Redesigning a minibinder against a YrhB domain-containing protein

The target was a YrhB domain-containing protein from Vibrio campbellii.

Target sequence: MTAITYDEAHQIALGYLVQQNCEFELVLVDDKTMTLEFGWAFFYTTKIYQETQNFRYMLGGNAPIIIDNVNGAITVTGTAEPLEYYIEEYRTSRNKI

Starting binder sequence: MSEEEKIEKKVNEIMRIVEEKLEKKGYVIPGFPDDAVLEYIDKLVKGEDFDVEKTLEELPEGSDDKKRFELVLKIHKENKEEFEKIIKQ

A model of the two together, with the target as the first chain:
Amino acid sequence: MTAITYDEAHQIALGYLVQQNCEFELVLVDDKTMTLEFGWAFFYTTKIYQETQNFRYMLGGNAPIIIDNVNGAITVTGTAEPLEYYIEEYRTSRNKI
Amino acid sequence: MSEEEKIEKKVNEIMRIVEEKLEKKGYVIPGFPDDAVLEYIDKLVKGEDFDVEKTLEELPEGSDDKKRFELVLKIHKENKEEFEKIIKQ
């Protein structure tokens, strides 16, 4: 059962970026957003990195976030494993109980 | 182009190769290389010494930071010619 829309999830993701208190402006990379059976995975980066393509300007973490389509819960993934690892980990944990 | 700008360009080119290799393996493209990775590549481009063994010892075993650094070291070893071509430009 789905309780939130993509637009609502997108707003939640934007709120997450604001909460990071990064010294650089953070932006969603909307064309990379993954739609999953349990929600969405949103990607983000700094605006200055997106504009310049210079790795020296990237100072914040950019682990994708999963937003659940039932309750809007935010789960932070990671960058040390393939993305599918984090997606499957969430899928398994979500199906508990 | 200043020498600093040339170094910055080479660092970015190498990091793009790292990004491409990681993406092909299914990793999220590191949008923010941690300090160890960035320092390693910067010194590699400059031809300066970098103490890899000390860095590996200081990074916590099993940590994401250590795993990312080890991945970059492996990518460098596997693609030495590609890296050297950029460094020698």

All structures and outcomes below were computed, and none was confirmed by experiment.

The first round changed binder tyrosine 27 to tryptophan and valine 28 to proline. In a binder loop, Tyr27 had rested on target Ala80, Glu81 and Pro82, and Val28 on target Phe43, Pro64, Thr79 and Leu83. Predicted binding was about equal to the starting design's, and neither swap was kept. Trp27 had the same partners as tyrosine, while Pro28 gave up Phe43; small gains and losses may have cancelled.

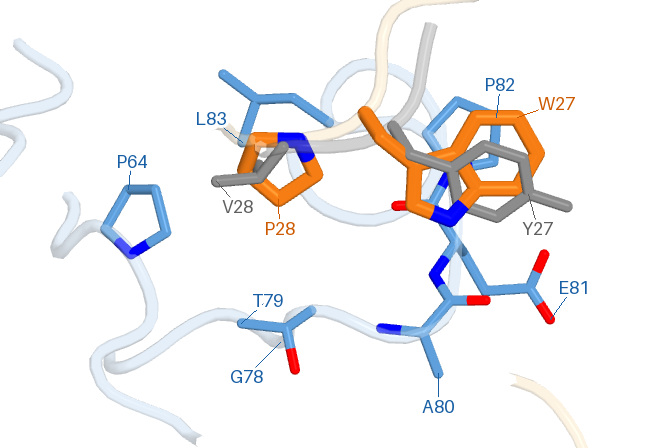
Tyrosine 27 to tryptophan and valine 28 to proline near target Pro64, Pro82 and Leu83, with old side chains gray, new ones orange and target residues blue. Throughout, dashed lines are the polar contacts of just the one model drawn; the text follows the consensus of the predictions, so the two can differ.

The second round changed binder proline 33 to alanine and arginine 68 to lysine. Pro33 had lain against target Phe55, and Arg68, in helix 4, had hydrogen-bonded to target Thr79. Predicted binding surpassed that of the start, making this the best design so far. Lys68 kept the bond and also lay against Thr79 and Ala80. Ala33 made little contact, but binder Gly31 gained a backbone hydrogen bond with target Gly61, so removing the rigid proline may have let the loop settle.

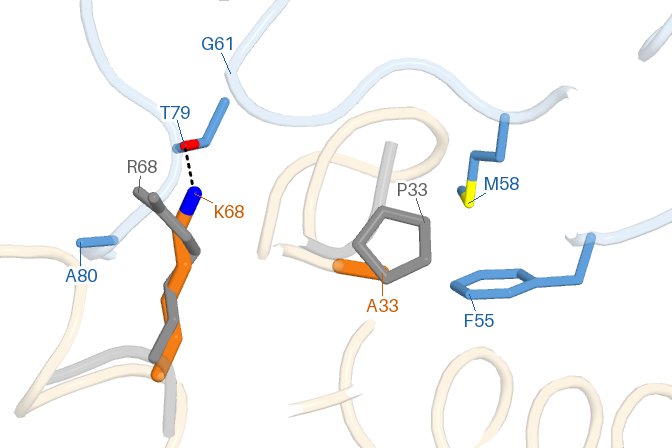
Proline 33 to alanine and arginine 68 to lysine, with target Phe55, Thr79 and Ala80.

Round three changed binder asparagine 12 to lysine, tyrosine 27 to histidine and leucine 38 to tyrosine. Asn12, in helix 1, had hydrogen-bonded to the backbone of target Phe55, Leu38 had touched that same residue, and Tyr27 had covered target Ala80 to Pro82. The variant was modelled as a severely compromised binder and discarded. No reliable bound arrangement emerged, so no single swap could be blamed.

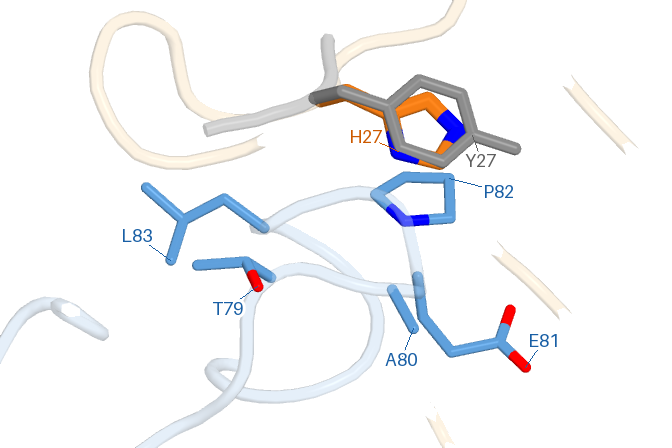
Tyrosine 27 to histidine, with target Ala80, Glu81 and Pro82.

Round four changed binder glycine 26 to leucine, tyrosine 27 to arginine and glycine 31 to leucine. Beside Tyr27 and its patch, Gly26 had made a backbone hydrogen bond with target Leu83, and Gly31 with target Gly61 and Asn62. With these swaps in place, the binder was predicted to fall far short of the best design so far. Its placement was again uncertain. Glycine permits backbone angles that leucine disfavors, so the loop may have been distorted.

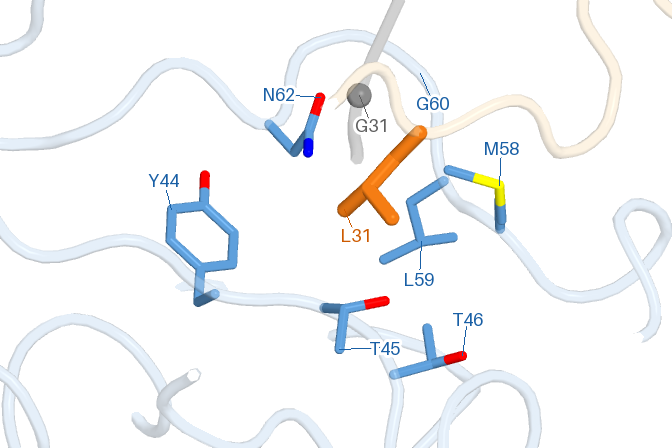
Glycine 31 to leucine, with target Met58, Gly60 and Asn62.

Round five changed binder proline 30 to tyrosine and leucine 38 to alanine. Pro30 had touched target Thr45, Tyr49 and Met58, and Leu38, in helix 2, target Phe55. Predicted binding improved, and both swaps were carried forward. Tyr30 lay against target Val29, Phe43 and Thr45, while Ala38 had no lasting contact. A broad ring plausibly suited this largely nonpolar patch, although the swaps were not tested separately.

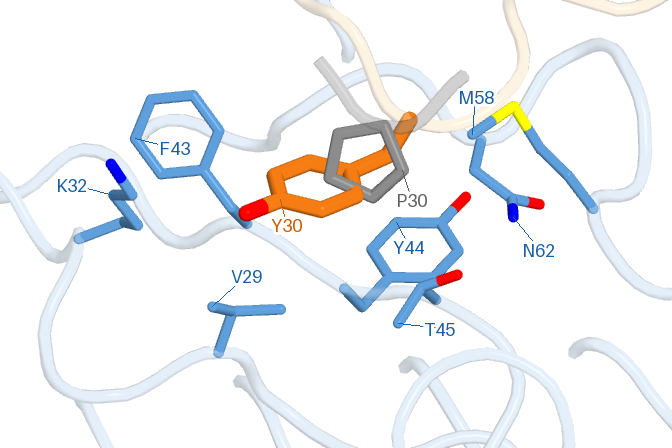
Proline 30 to tyrosine, with target Val29, Phe43 and Thr45.

Round six changed binder asparagine 12 to tryptophan and tyrosine 30 to serine. Asn12 had touched target Asn54 and bonded to the Phe55 backbone, and Tyr30 had covered its new patch. Against the best design so far, the prediction was far worse. Trp12 leaned on Phe55 without the bond, Ser30 only grazed the target, and helix 1 lost hydrogen bonds to target Tyr49, Gln53 and Asn54. Both sites had probably been weakened.

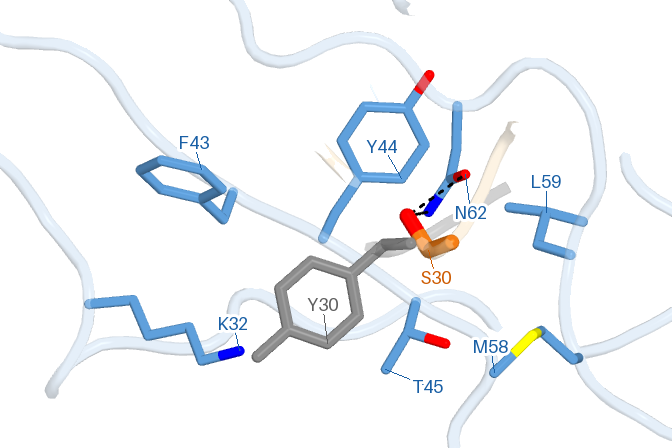
Tyrosine 30 to serine, with target Phe43, Thr45 and Met58.

Round seven changed binder valine 28 to isoleucine and tyrosine 30 to glycine, both of which had touched target Phe43. Predicted binding trailed far behind that of the best design so far. Ile28 kept all of valine's partners, but Gly30 hardly met the target, and the bond between binder Gly31 and target Gly61 vanished. Loss of the ring was the likelier cause.

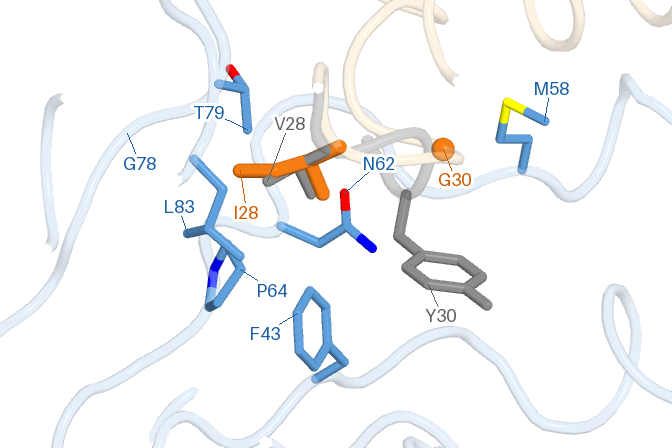
Valine 28 to isoleucine and tyrosine 30 to glycine, with target Phe43, Pro64 and Leu83.

Round eight changed binder isoleucine 29 to histidine and glycine 31 to leucine. Ile29 had only brushed target Met58, whereas Gly31 had bonded to target Gly61. The variant behaved in the model as a poorer binder and was dropped. Neither new side chain made much contact, the bond was gone, and binder Tyr30 left target Val29 and Phe43, suggesting a displaced loop.

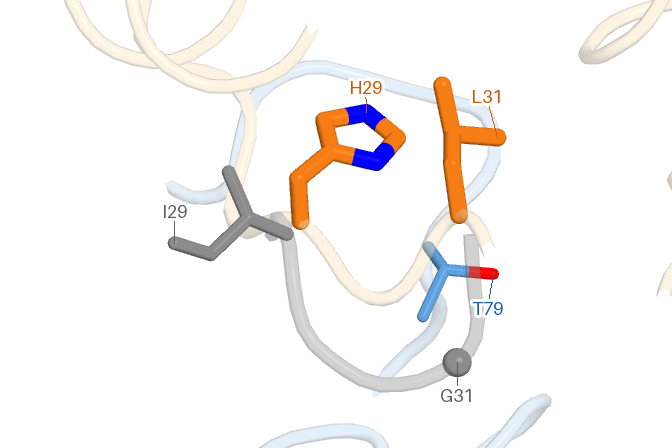
Isoleucine 29 to histidine and glycine 31 to leucine near target Thr79, with the old binder laid onto the new pose.

Round nine changed binder glutamate 19 to valine and glycine 31 to glutamate, which had hydrogen-bonded to target Tyr49 and Gly61, respectively. With this pair in place, the binder was expected to underperform the best design so far. Val19 met target Phe55, and Glu31 bonded to the Gly61 backbone, yet binder Tyr30 again lost target Phe43. A side chain at 31 may have unsettled its neighbor even while making a bond of its own.

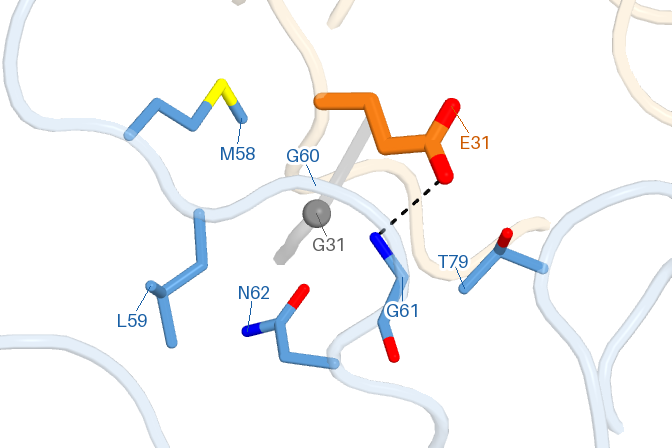
Glycine 31 to glutamate, with target Gly60, Gly61 and Asn62.

Round ten changed only binder glutamate 23 to phenylalanine. Glu23, in helix 1, had formed a salt bridge with target Lys32. Predicted binding worsened sharply, and glutamate stayed. Phe23 found no stable partner, and binder Arg16 lost its bond to target Gln53. An uncharged ring evidently could not replace the attraction between opposite charges.

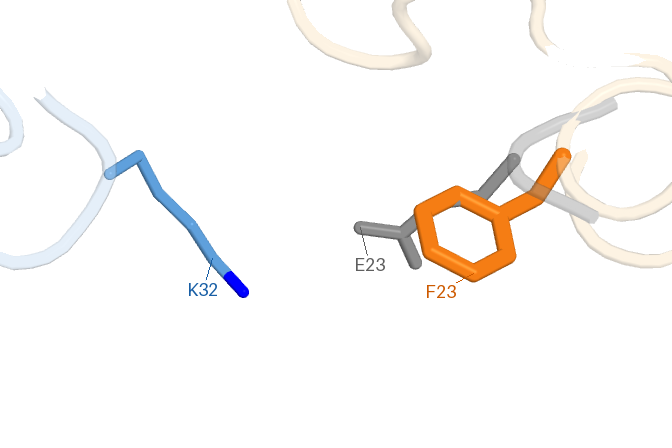
Glutamate 23 to phenylalanine, with target Lys32.

Round eleven changed binder glutamate 78 to lysine, at a helix 4 position with no persistent target contact. Compared with the best design so far, the computed result was roughly equivalent, and the swap was not adopted. Lys78 also stayed clear of the target, which probably explained why reversing the charge mattered so little.

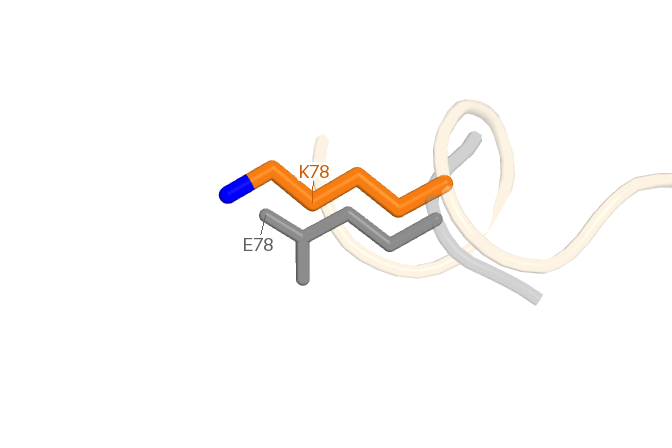
Glutamate 78 to lysine, with no target residue close enough to draw.

Round twelve changed binder valine 11 to isoleucine and glycine 31 to leucine. Val11 had made no regular contact, while Gly31 had bonded to target Gly61. Predicted binding trailed that of the best design so far. Ile11 remained off the interface, Leu31 lost the bond, and binder Tyr30 slipped from target Val29 and Phe43. The resemblance to round eight pointed to the shared leucine.

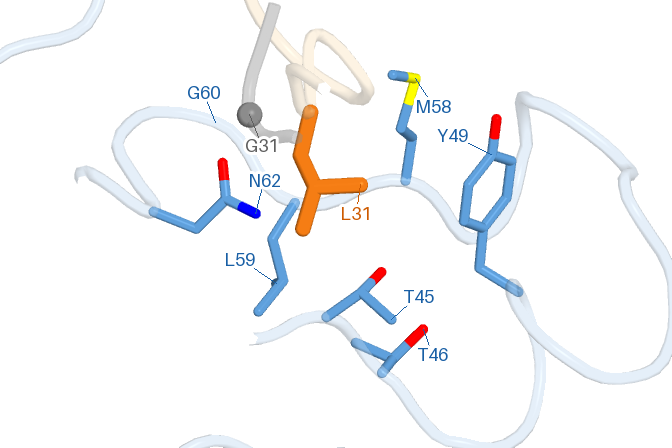
Glycine 31 to leucine, with target Met58, Leu59 and Gly60.

Round thirteen changed binder lysine 68 to phenylalanine. Lys68 had hydrogen-bonded to target Thr79 and lain against it and Ala80. The variant was modelled as a much weaker binder and set aside. Phe68 held no lasting contact, and the salt bridge from binder Glu23 to target Lys32 also disappeared. The site seemed to need a flexible hydrogen-bond donor, as both arginine and lysine had been.

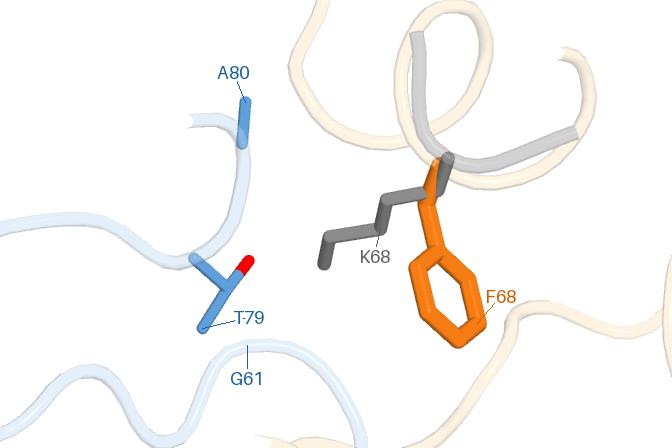
Lysine 68 to phenylalanine, with target Gly61, Thr79 and Ala80.

Round fourteen changed binder valine 28 to proline, this time alone. Val28 had touched target Phe43, Pro64, Thr79 and Leu83. With proline in place, the binder was predicted to outperform the best design so far, and replaced it. Pro28 retained only Pro64 and Thr79, but binder Phe32 now reached target Phe55 and Met58, and binder Asn12 bonded to target Asn54. Proline may have stiffened the loop in a useful shape. In round one, Trp27 or the different surrounding sequence could have hidden this benefit.

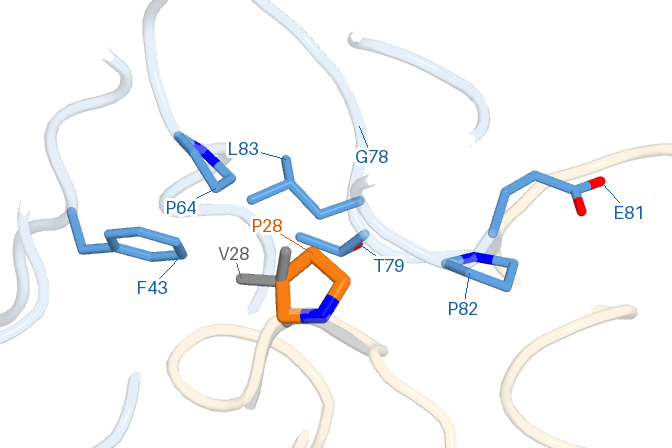
Valine 28 to proline, with target Phe43, Pro64 and Thr79.

Round fifteen changed binder glutamate 19 to valine, aspartate 34 to threonine and tyrosine 40 to phenylalanine. Glu19 had by now come to rest on target Phe55, Asp34 had skimmed target Gly60, and Tyr40 had no consistent contact. Predicted binding improved, and all three were kept. Val19 offered Phe55 a nonpolar partner, Thr34 settled on Gly60, and binder Ala33 gained a backbone bond with target Leu59. Phe40 stayed off the target, and the contacts gained in round fourteen lapsed. Shedding charge beside uncharged surfaces may have helped, but no swap could be credited alone.

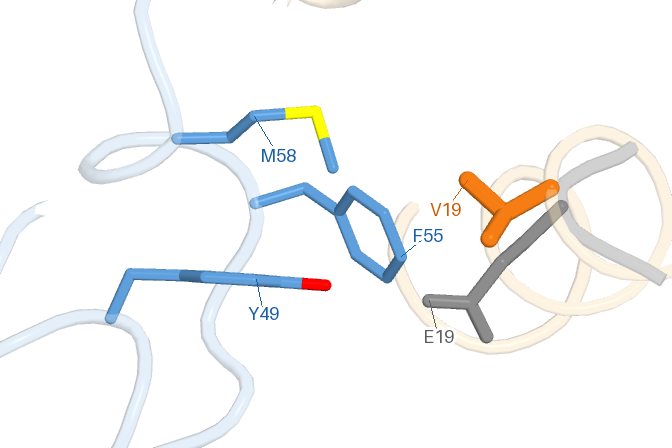
Glutamate 19 to valine, with target Tyr49, Phe55 and Met58.

Round sixteen changed binder glutamate 23 to glutamine and leucine 71 to alanine. Glu23 had paired with target Lys32, and Leu71 had lightly touched target Ala80. Relative to the best design so far, the prediction was far worse. Gln23 scarcely reached Lys32, and Ala71 lost contact. Since glutamine has nearly the shape of glutamate, the missing charge was a likely cause, though shrinking Leu71 may have contributed.

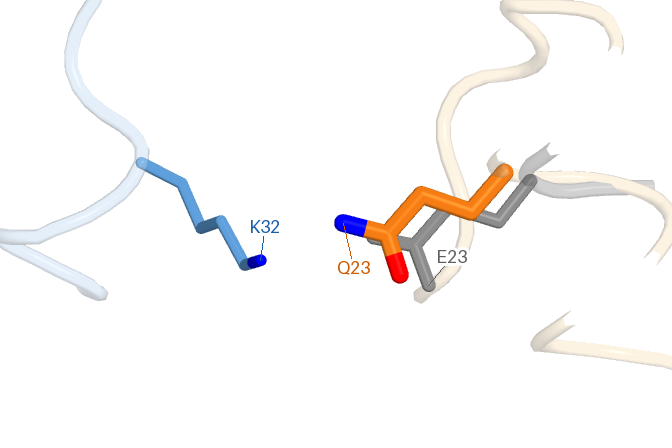
Glutamate 23 to glutamine, with target Lys32.

Round seventeen changed binder proline 28 to tryptophan. Pro28 had sat against target Pro64 and Leu83. Predicted binding fell far below that of the best design so far. Trp28 reached target Val29, Lys32, Phe43 and Pro64, but binder Tyr30 lost Lys32 and Phe43. The bulky ring apparently competed with Tyr30 for the same surface.

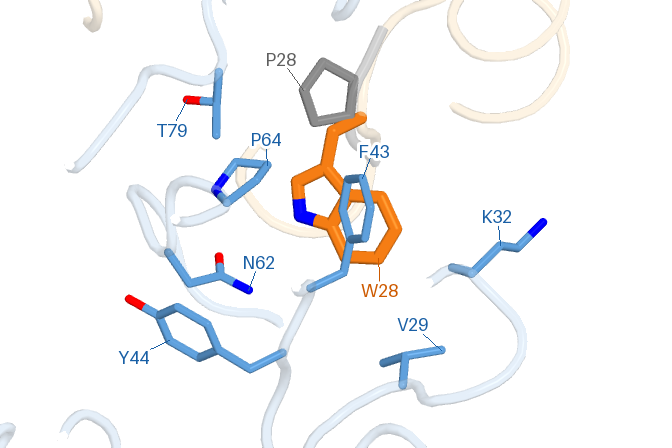
Proline 28 to tryptophan, with target Val29, Lys32, Phe43 and Pro64.

Round eighteen changed binder isoleucine 29 to valine and lysine 68 to leucine. Ile29 had made only glancing contacts, while Lys68 had hydrogen-bonded to target Thr79 and the Gly60 backbone. The variant was computed to be a much poorer binder and was dropped. Val29 remained marginal, and Leu68 still lay on Thr79 and Ala80 but could form neither bond. As in round thirteen, the polar tip seemed important.

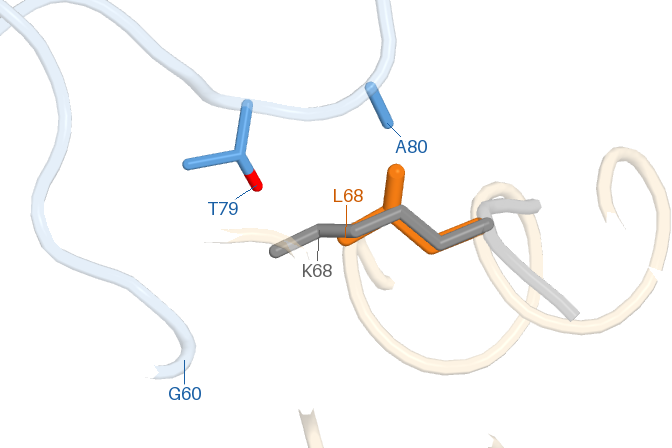
Lysine 68 to leucine, with target Gly60, Thr79 and Ala80.

Round nineteen changed binder glycine 26 to leucine and isoleucine 29 to methionine. Gly26 had bonded to the target Leu83 backbone, and Ile29 had grazed target Lys32 and Met58. With these swaps, the binder was predicted to underperform the best design so far by a wide margin. Leu26 kept the bond and Met29 touched Lys32, though binder Ala33 lost its hold on target Leu59. The contacts did not clearly explain so large a drop.

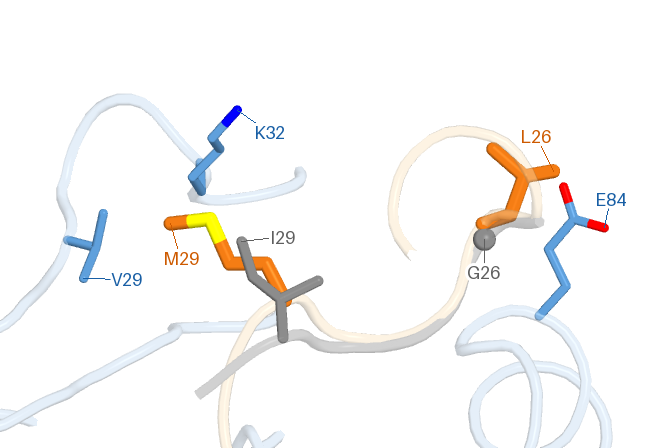
Glycine 26 to leucine and isoleucine 29 to methionine, with target Val29, Lys32 and Glu84.

The best design overall came from round fifteen and carried Val19, Pro28, Tyr30, Ala33, Thr34, Ala38, Phe40 and Lys68. It was predicted to bind far better than the start, with a confidently modelled interface.

Final binder sequence: MSEEEKIEKKVNEIMRIVVEKLEKKGYPIYGFATDAVAEFIDKLVKGEDFDVEKTLEELPEGSDDKKKFELVLKIHKENKEEFEKIIKQ

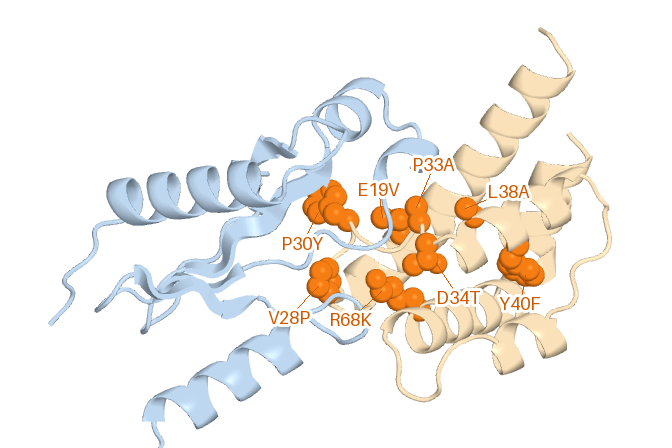
The final complex, with the target pale blue, the binder pale orange and side chains that differ from the start as orange spheres.

Against this target, the predictions favored a binder whose first helix surrounded target Phe55, with nonpolar Met15 and Val19 against it and polar Asn12 bonding to its backbone. They favored a negative charge at binder position 23 for target Lys32, and a long hydrogen-bond donor such as lysine at 68 for target Gly60 and Thr79. Salt bridges from binder Glu8 and Lys67 to target Arg56 and Glu81 were also present but never varied.

In the binder loop, the favored pattern was an aromatic ring at 27 over target Ala80 to Pro82, compact proline at 28 against target Pro64 and Leu83, and tyrosine at 30 across target Val29, Phe43 and Thr45. Small residues at 33 and 34 lay along target Met58 to Gly60. The predictions disfavored tryptophan at 28, uncharged residues at 23 and nonpolar ones at 68. Shrinking Tyr30 or replacing Gly26, Ile29 or Gly31 also went with weaker predicted binding, although those swaps were only tried in combination.